A nanobody against an SGNH hydrolase-type esterase domain

A lone tryptophan, set in a helix beside a proline, marked one side of the binding site. Nearby ran a loop of leucine, aspartate, valine and prolines, with further charged and polar residues beyond it. The target was an SGNH hydrolase-type esterase domain-containing protein from Cyprinoidei, possibly just one domain of it. All structures and effects on binding described here came from a prediction model, not from laboratory measurement.

Target sequence: ITTHSAVAMEIVYPADIKGDKRKASVLLLMDSIGKNIEPQKLFPRQRVLALHCRNTERVHELFTNDDLGSPQCIIIHTGTNDLHRLNEGTAKAMHEMAEKASQTFPTSRVLISTLLPRLDVPPSVIDQINEEVRHSCSSLPNVHLVHHSSVRPWHLYDGLHLNQDGVRIFAKAIKDVALGPILLNP

Starting nanobody: QVQLQESGGGLVQAGGSLRLSCAVSGSISSFLSVDWYRQAPGKQRELVASLFIYYPPNYADSVKGRFTITRDNAKNTVYLQMNSLKPEDTAVYYCHAGEPLDRLEGRFADYWGQGTQVTVSS

Folding the sequences together gives this model.
């Protein structure tokens, strides 16, 4: 197994979008935690573009460098890789990411999916970051949080990534918020 | 090179007890989890108990209240105390440990012992 080097983000477009990412109605931006999500099964009536964003910095680069159109919904799950890079600055980085998303896509609904447990980090650290993100994002009018209180340590097959049960719980929480108060028209 | 060695299996009467040991050749505190799995003939391997760094131990519903997972850091050993054993507990029991290789990319090394047979007679 080869450790990933720090390389430029590779954006892989689904063939059904044919390279025009401006056409997606749902933009799904996730790090490896979301690798087993099947985007079209999650949102079967939507044009979904799923892009890998290993950390908050990659989300900023994507929003700065790419034309993503005006999707109805933007779902972001990243930040757990920021823990080792930013020390106590992770909540601030997630807030700044949410703020950038809100400003860049003022007509979109932005869902910030909060951090999951990881076995190598005390749960109090994760809980504190998530509470700080909840508080700091409360002033952003088009930002909504997805909380994952039902994801438990035994849902992590390697201490970080979700097993099959974990994926179902994680995806359900995201879908419930995305489809709640008619965020996406059927 | 990390090695896991189980011991303590054997034949026991229903209602009896056994204590399994998993000796670890490296520092046990460097692992994110140390787990016991079991596999009965013709069945899939199932998680029995997990010991974590930052969380309470976790147990399969079928063993809660009867099995206890503990560790002895000085001996680099994890134990599974199995009380009130039932014939349904008959299986090969495996020790497993998970070690992060790269927390950024989620690379993970799995280490498995060779297993120890537990047979519970009625």
């Amino acid at each position: 197994i080869t450790t990933h080097s720090a390389v430029a983000m590779e954006i892989v477009y689904p063939a059904d979008i044919k390279g025009d990412k401006r056409k997606a109605s749902v933009l799904l931006l996730m790090d490896s935690i979301g690798k087993n999500i099947e985007p079209q099964k999650l949102f079967p009536r939507q044009r979904v573009l799923a892009l890998h964003c290993r950390n908050t910095e990659r989300v900023h680069e994507l929003f700065t460098n790419d034309d993503l159109g005006s999707p109805q919904c933007i779902i972001i799950h990243t930040g757990t890789n920021d823990l080792h890079r930013l020390n106590e600055g992770t909540a601030k980085a997630m807030h700044e990411m949410a703020e950038k998303a809100s400003q860049t896509f003022p007509t979109s609904r932005v869902l910030i999916s909060t951090l999951l447990p990881r076995l190598d980090v005390p749960p109090s650290v994760i809980d504190q970051i998530n509470e700080e993100v909840r508080h700091s994002c409360s002033s952003l009018p088009n930002v909504h949080l997805v909380h994952h209180s039902s994801v438990r340590p035994w849902h992590l097959y390697d201490g970080l990534h979700l097993n099959q049960d974990g994926v179902r719980i994680f995806a359900k929480a995201i879908k419930d918020v995305a489809l709640g108060p008619i965020l996406l028209n059927p | 090179q990390v090695q896991l060695q189980e011991s303590g299996g054997g034949l026991v009467q229903a209602g009896g007890s056994l204590r399994l040991s998993c000796a670890v050749s490296g520092s046990i505190s460097s692992f994110l989890s140390v787990d016991w799995y079991r596999q009965a003939p013709g069945k899939q391997r199932e998680l029995v108990a997990s010991l974590f760094i930052y969380y309470p131990p976790n147990y399969a519903d079928s063993v809660k209240g009867r099995f206890t997972i503990t560790r002895d850091n000085a001996k680099n050993t994890v134990y599974l105390q199995m009380n009130s054993l039932k014939p349904e507990d008959t299986a090969v029991y495996y020790c497993h440990a998970g070690e992060p290789l790269d927390r950024l990319e989620g690379r993970f090394a799995d280490y498995w012992g060779q297993g120890t047979q537990v047979t519970v007679s009625s």

Residues are numbered sequentially along each chain, not by an antibody scheme. The binder's three recognition loops are CDR1, CDR2 and CDR3. Each trial was made on the baseline, the best design so far, and its edits were kept only if they improved on it.

Trial 1. In CDR2, tyrosine 55 was changed to arginine and asparagine 58 to glutamate. Tyr55 had rested on target Leu119, Pro123 and Pro153, and Asn58 on target Trp154. The result was a large predicted loss, with no reliable placement of the binder. Charged groups probably suited this nonpolar surface poorly, although the two edits could not be judged separately.

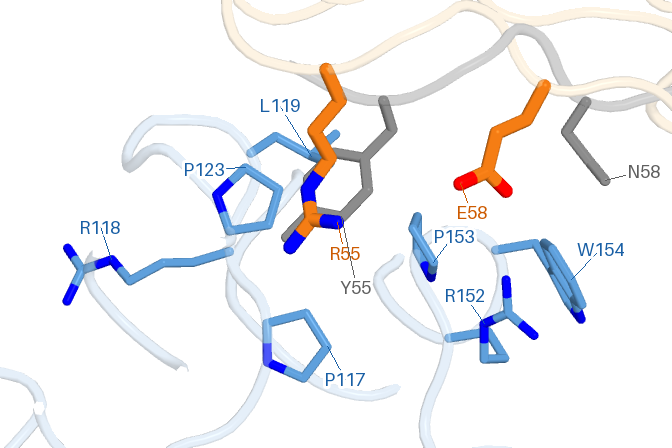
Tyrosine 55 to arginine and asparagine 58 to glutamate near target Leu119, Pro123, Pro153 and Trp154, with old side chains gray, new ones orange and target residues blue. Here and below, any dashes link polar atoms that lie close in one sampled model; the discussion ignores those that don't recur across predictions.

Trial 2. Leucine 32 in CDR1 and isoleucine 53 in CDR2 were each changed to lysine. Leu32 had touched target Leu119 and Asp120, while Ile53 had no consistent partner. The variant was a poorer predicted binder, and its position on the target was uncertain. Losing the leucine's nonpolar contact may have outweighed any attraction between lysine and Asp120.

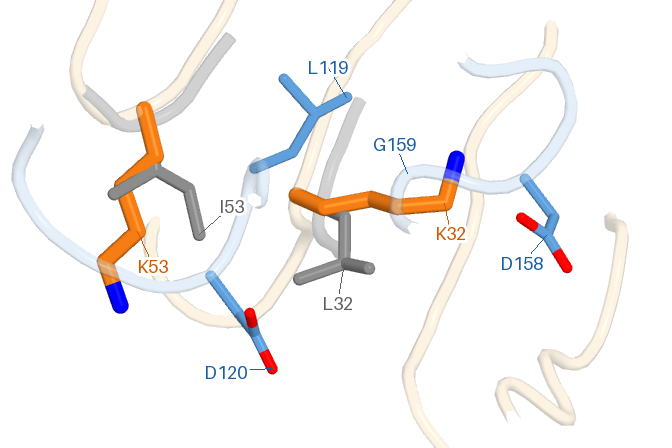
Leucine 32 to lysine and isoleucine 53 to lysine, with target Leu119, Asp120, Asp158 and Gly159.

Trial 3. In CDR3, leucine 104 was changed to aspartate and arginine 107 to glutamine. Leu104 had lain against target Asn81 and His84, with a backbone hydrogen bond to Asn81, and Arg107 had grazed target Ile1 and Thr3. A predicted gain followed, and this design became the baseline. Asp104 formed a salt bridge with target Arg54, while Gln107 only brushed target His4 and Asp158. The new charge pair was a plausible cause, though binder Glu105 gave up its own bridge to that arginine.

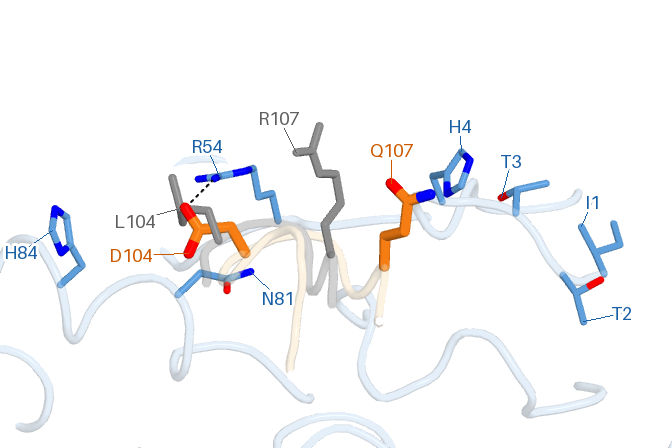
Leucine 104 to aspartate and arginine 107 to glutamine, with target Ile1, Thr3, His4, Arg54, Asn81 and His84.

Trial 4. Tyrosine 55 was changed to threonine, and glutamate 105 in CDR3 to glutamine. Tyr55 had covered target Leu119, Pro123 and Pro153, whereas Glu105 now only skimmed residues such as target His4, Arg54 and His161. This was a much poorer predicted binder, lacking a dependable binding mode. Threonine was probably too short to span the tyrosine's patch, and removing a negative charge near Arg54 may have added to the cost.

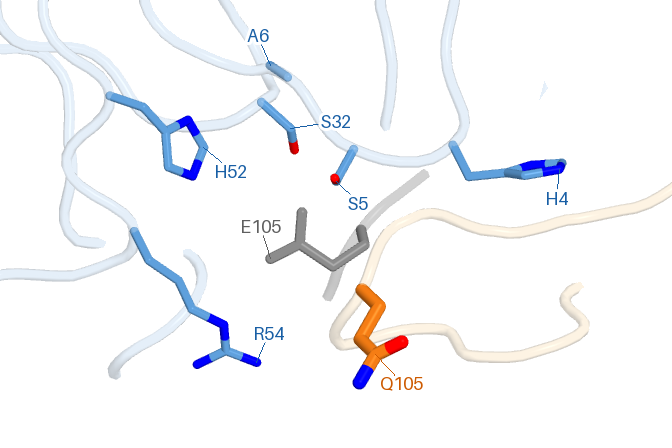
Glutamate 105 to glutamine, laid onto the baseline pose, with target His4, Ser5, Ala6, Ser32, His52 and Arg54.

Trial 5. Tyrosine 54 in CDR2 was changed to arginine, with aspartate 104 to proline and phenylalanine 108 to glycine in CDR3. Tyr54 had lain along target Asp120, Val121 and Pro122, Asp104 had paired with target Arg54, and Phe108 had leaned on target Tyr157 and Asp158. The predicted loss was large, and no trustworthy complex emerged. Two rings and a salt bridge went at once, so no single cause could be assigned.

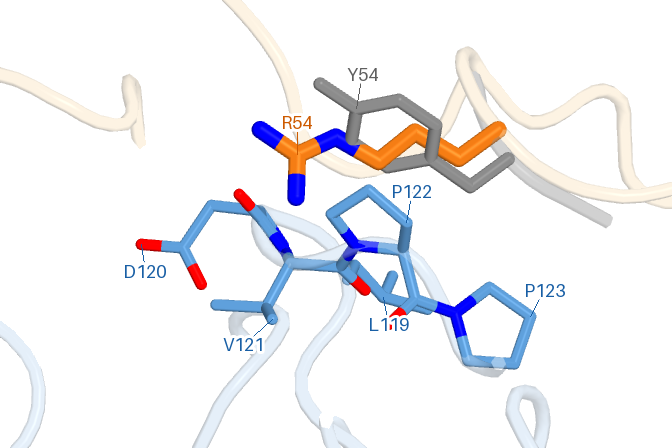
Tyrosine 54 to arginine, laid onto the baseline pose, with target Leu119 through Pro123.

Trial 6. Phenylalanine 52 in CDR2 was changed to glycine and glutamate 105 to lysine. Phe52 had sat against target Leu119 and Pro153, and Glu105 loosely beside target Arg54. The pair brought a large predicted loss and left the binder without a clear position. Glycine presumably opened a gap in the nonpolar contact, and lysine may have been repelled by the arginine.

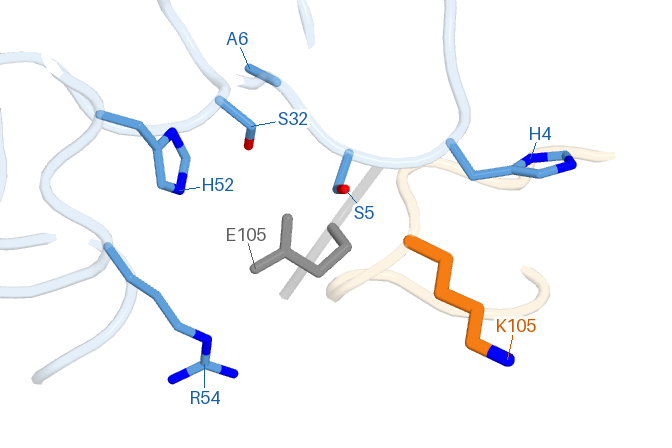
Glutamate 105 to lysine, laid onto the baseline pose, with target His4, Ser5, Ala6, Ser32, His52 and Arg54.

Trial 7. Leucine 32 was changed to isoleucine and tyrosine 54 to arginine. Between them, the old residues had covered the target loop from Leu119 to Pro122. A much poorer predicted binder resulted, with no convincing arrangement of the chains. Arginine could in principle pair with target Asp120, but it may have matched the valine and proline less well than a ring. Isoleucine's different branching could also have mattered.

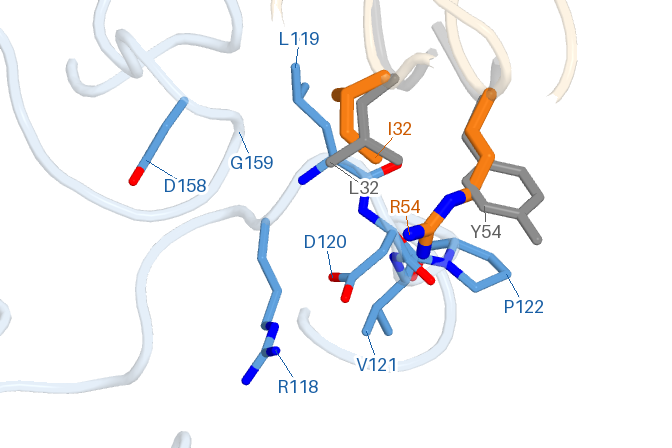
Tyrosine 54 to arginine and leucine 32 to isoleucine, laid onto the baseline pose, with target Arg118 through Pro122, Asp158 and Gly159.

Trial 8. Tyrosine 54 was changed to leucine and tyrosine 55 to methionine. The two rings had lain over target Leu119 through Pro123, and over Pro153. Again the predicted loss was large and the binding mode unresolved. Both replacements were hydrophobic, which suggested that hydrophobicity alone was insufficient. Flat aromatic faces stack well on proline rings, and at least one of these tyrosines probably served that purpose.

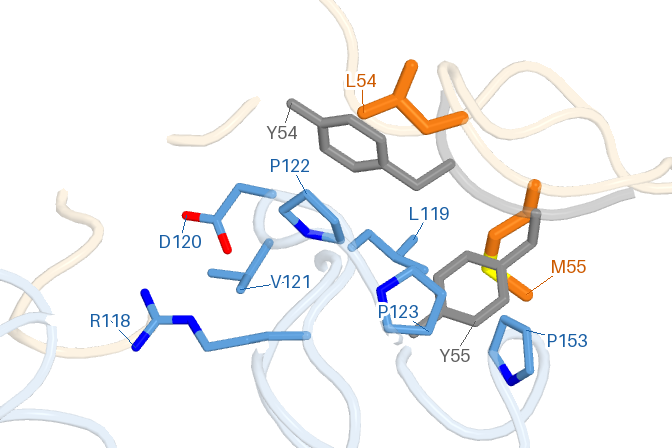
Tyrosine 55 to methionine and tyrosine 54 to leucine, laid onto the baseline pose, with target Arg118 through Pro123 and Pro153.

Trial 9. Asparagine 58 was changed to lysine and phenylalanine 108 to isoleucine. Asn58 had met target Trp154, and Phe108 target Tyr157 and Asp158. The design was a far poorer predicted binder and could not be placed with confidence. Either charge at position 58 had now accompanied a loss, though never alone. Isoleucine may also have given up the ring's contact without offering Asp158 a polar partner.

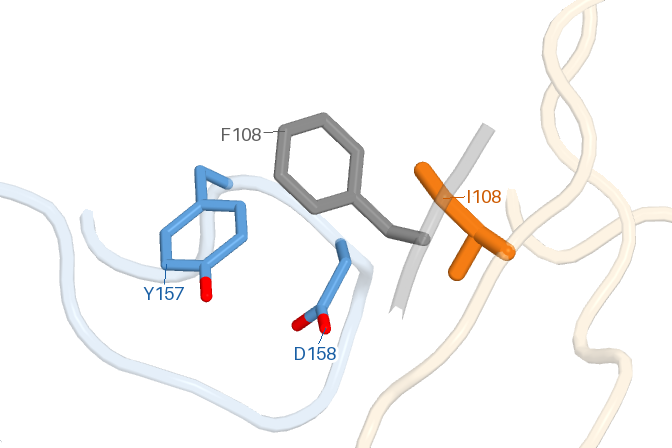
Phenylalanine 108 to isoleucine, with target Tyr157 and Asp158.

Trial 10. The edits were leucine 32 to phenylalanine, phenylalanine 52 to isoleucine and phenylalanine 108 to proline. Leu32 and Phe52 had shared target Leu119, and Phe108 had adjoined target Tyr157 and Asp158. Together they gave a large predicted loss, with no credible complex. The fit around Leu119 may have depended on exact shape, and proline may have distorted CDR3.

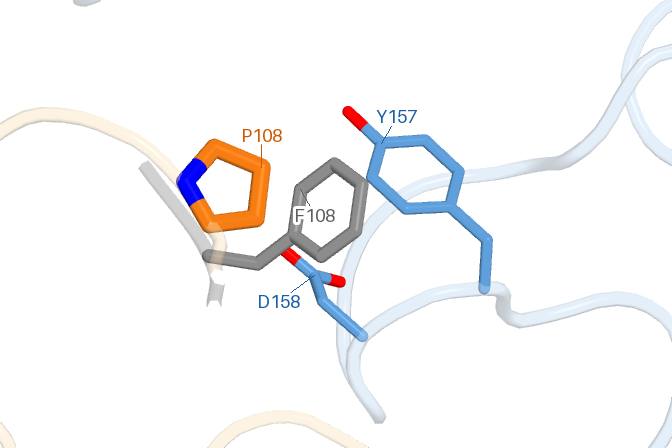
Phenylalanine 108 to proline, laid onto the baseline pose, with target Tyr157 and Asp158.

Trial 11. Tyrosine 55 was changed to asparagine and phenylalanine 108 to leucine. The tyrosine had touched target Leu119, Pro123 and Pro153, and the phenylalanine target Tyr157 and Asp158. The outcome was a much poorer predicted binder of uncertain orientation. Small, polar asparagine probably left the prolines uncovered, and leucine's share in the loss was unknown.

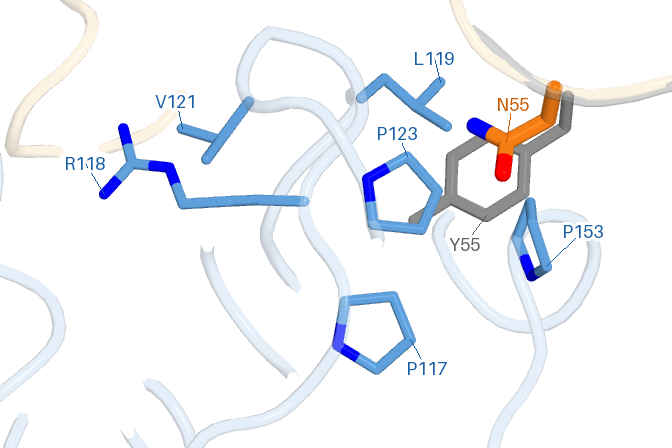
Tyrosine 55 to asparagine, with target Pro117, Arg118, Leu119, Val121, Pro123 and Pro153.

Trial 12. Tyrosine 54 was changed to serine, and proline 100 in CDR3 to lysine. Tyr54 had followed target Asp120, Val121 and Pro122, while Pro100 had scarcely reached target Asp158. A large predicted loss ensued, without a reliable structure of the pair. Serine kept a hydroxyl but not the ring, which seemed the likelier problem given how little Pro100 had touched.

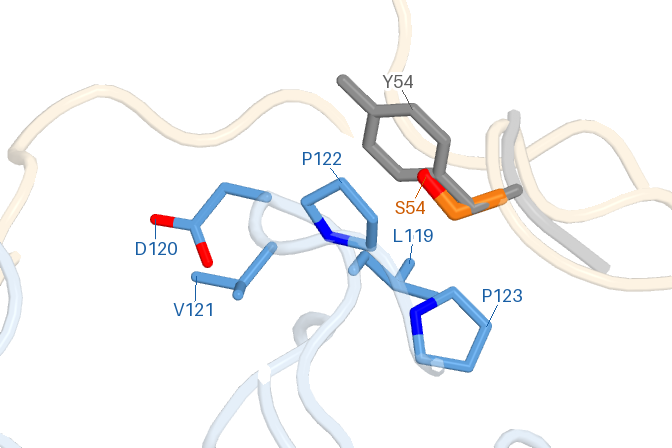
Tyrosine 54 to serine, with target Leu119 through Pro123.

Trial 13. Leucine 32 was changed to phenylalanine and tyrosine 54 to valine. Leu32 had contacted target Leu119 and Asp120, and Tyr54 target Asp120 through Pro122. This too was a far poorer predicted binder, with no settled position. A bulkier residue at 32 may have crowded the loop, while valine probably fell short of it.

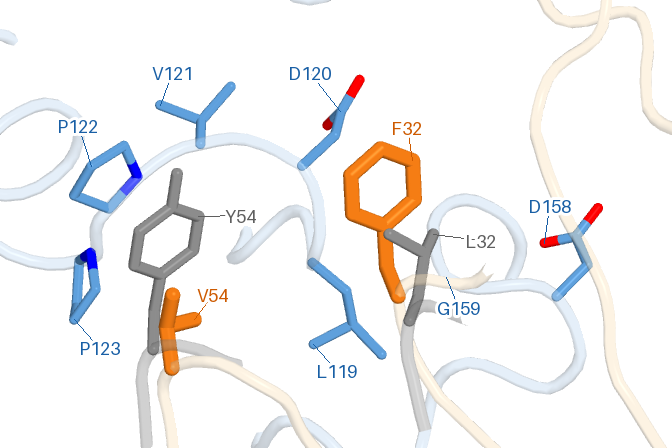
Tyrosine 54 to valine and leucine 32 to phenylalanine, laid onto the baseline pose, with target Leu119 through Pro123, Asp158 and Gly159.

Trial 14. Proline 100 was changed to leucine and phenylalanine 108 to threonine. Pro100 had been at the fringe of target Asp158, and Phe108 against target Tyr157 and Asp158. The predicted gain was large, and the variant became the baseline. Leu100 reached target Asp120. Thr108 hydrogen-bonded to target Asp158 and His161, touched Leu160, and formed a backbone-to-backbone hydrogen bond with His4. Binder Leu32 also gained contact with target Gly159, and binder Ala109 with target Thr3. A small hydroxyl-bearing residue apparently suited this polar corner, offering bonds that the glycine, isoleucine, proline and leucine side chains could not. Replacing Pro100 may also have let CDR3 settle closer, so the credit could not be divided.

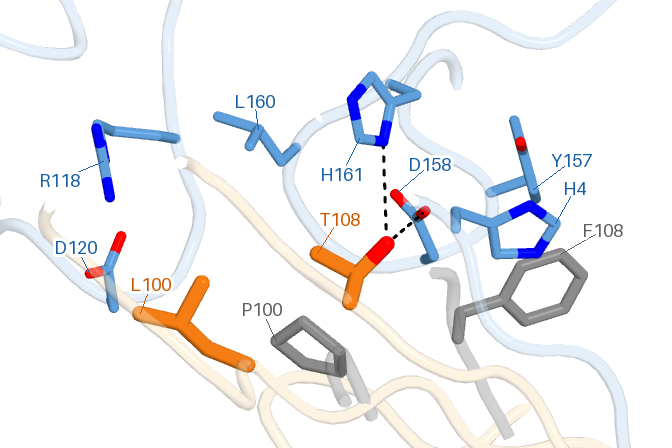
Phenylalanine 108 to threonine and proline 100 to leucine, with target His4, Arg118, Asp120, Tyr157, Asp158, Leu160 and His161.

Trial 15. In CDR3, arginine 103 was changed to isoleucine and glutamine 107 to aspartate. Arg103 had rested on target His84 and formed a salt bridge with target Asp120, and Gln107 had touched target Ser5. The variant was a poorer predicted binder. Ile103 kept the His84 contact without the bridge, and Asp107 only grazed target His4, Ser5 and Ala6. Either lost interaction might have contributed.

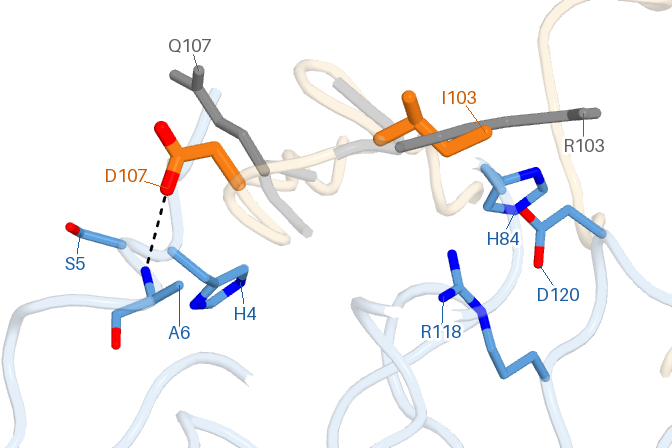
Arginine 103 to isoleucine and glutamine 107 to aspartate, with target His4, Ser5, Ala6, His84, Arg118 and Asp120.

Trial 16. Asparagine 58 was changed to tyrosine, glycine 98 in CDR3 to alanine, and arginine 103 to proline. Asn58 had touched target Trp154, Gly98 had just reached target Asp158, and Arg103 had engaged target His84 and Asp120. The three yielded a predicted gain and were kept. Tyr58 lay against Trp154, Ala98 made firmer contact with Asp158, and Pro103 stayed on His84. The salt bridge disappeared, as did binder Ala109's contact with target Thr3 and the backbone bonds from binder Thr108 and Asp110 to target His4 and Thr2. A broader ring on the tryptophan, an added methyl group or a stiffer loop may have compensated. The bridge to Asp120 was evidently dispensable in this setting, so its removal need not have explained trial 15.

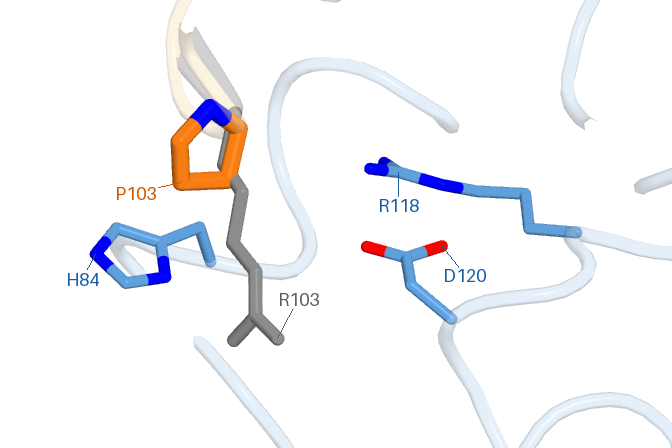
Arginine 103 to proline, with target His84, Arg118 and Asp120.

The best design combined the edits of trials 3, 14 and 16. It was a far better predicted binder than the starting nanobody, and its interface was modelled with confidence.

Final nanobody: QVQLQESGGGLVQAGGSLRLSCAVSGSISSFLSVDWYRQAPGKQRELVASLFIYYPPYYADSVKGRFTITRDNAKNTVYLQMNSLKPEDTAVYYCHAAELLDPDEGQTADYWGQGTQVTVSS

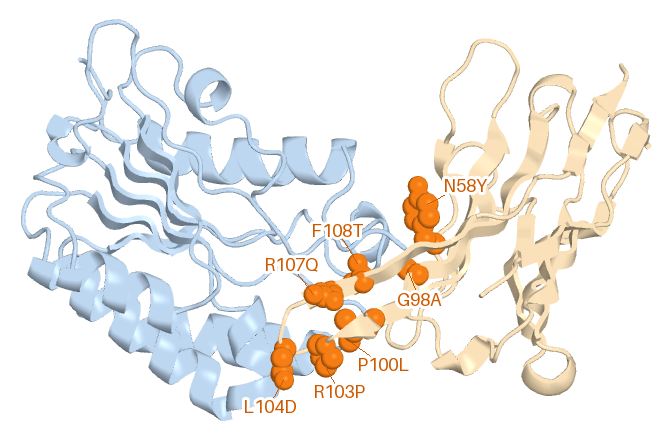
The whole final complex, with the target pale blue, the binder pale orange and side chains that differ from the start as orange spheres.

The predictions favored an aromatic CDR2 over the target's leucine and prolines. Binder Phe52 met Leu119, Pro153 and Trp154, Tyr54 followed Asp120 through Pro122, and Tyr55 covered Leu119, Pro123 and Pro153. Binder Leu32 adjoined them on Leu119, Asp120 and Gly159. Every variant that replaced one of these four showed a predicted loss, although none carried a single edit. At binder position 58, the favored design placed a tyrosine against target Trp154.

In CDR3, the predictions favored compact residues around target Asp158, with alanine at 98 and a hydrogen-bonding threonine at 108, along with leucine at 100 against target Asp120. Binder Pro103 and Asp104 ended on target His84, and the salt bridge to target Arg54 returned to binder Glu105, suggesting that an acid near that arginine mattered more than which position supplied it. The changes to avoid, on these predictions, were shrinking or charging the CDR2 rings, reshaping Leu32, putting a charge at 58, removing the acids at 104 and 105, and replacing residue 108 with one whose side chain could not hydrogen-bond.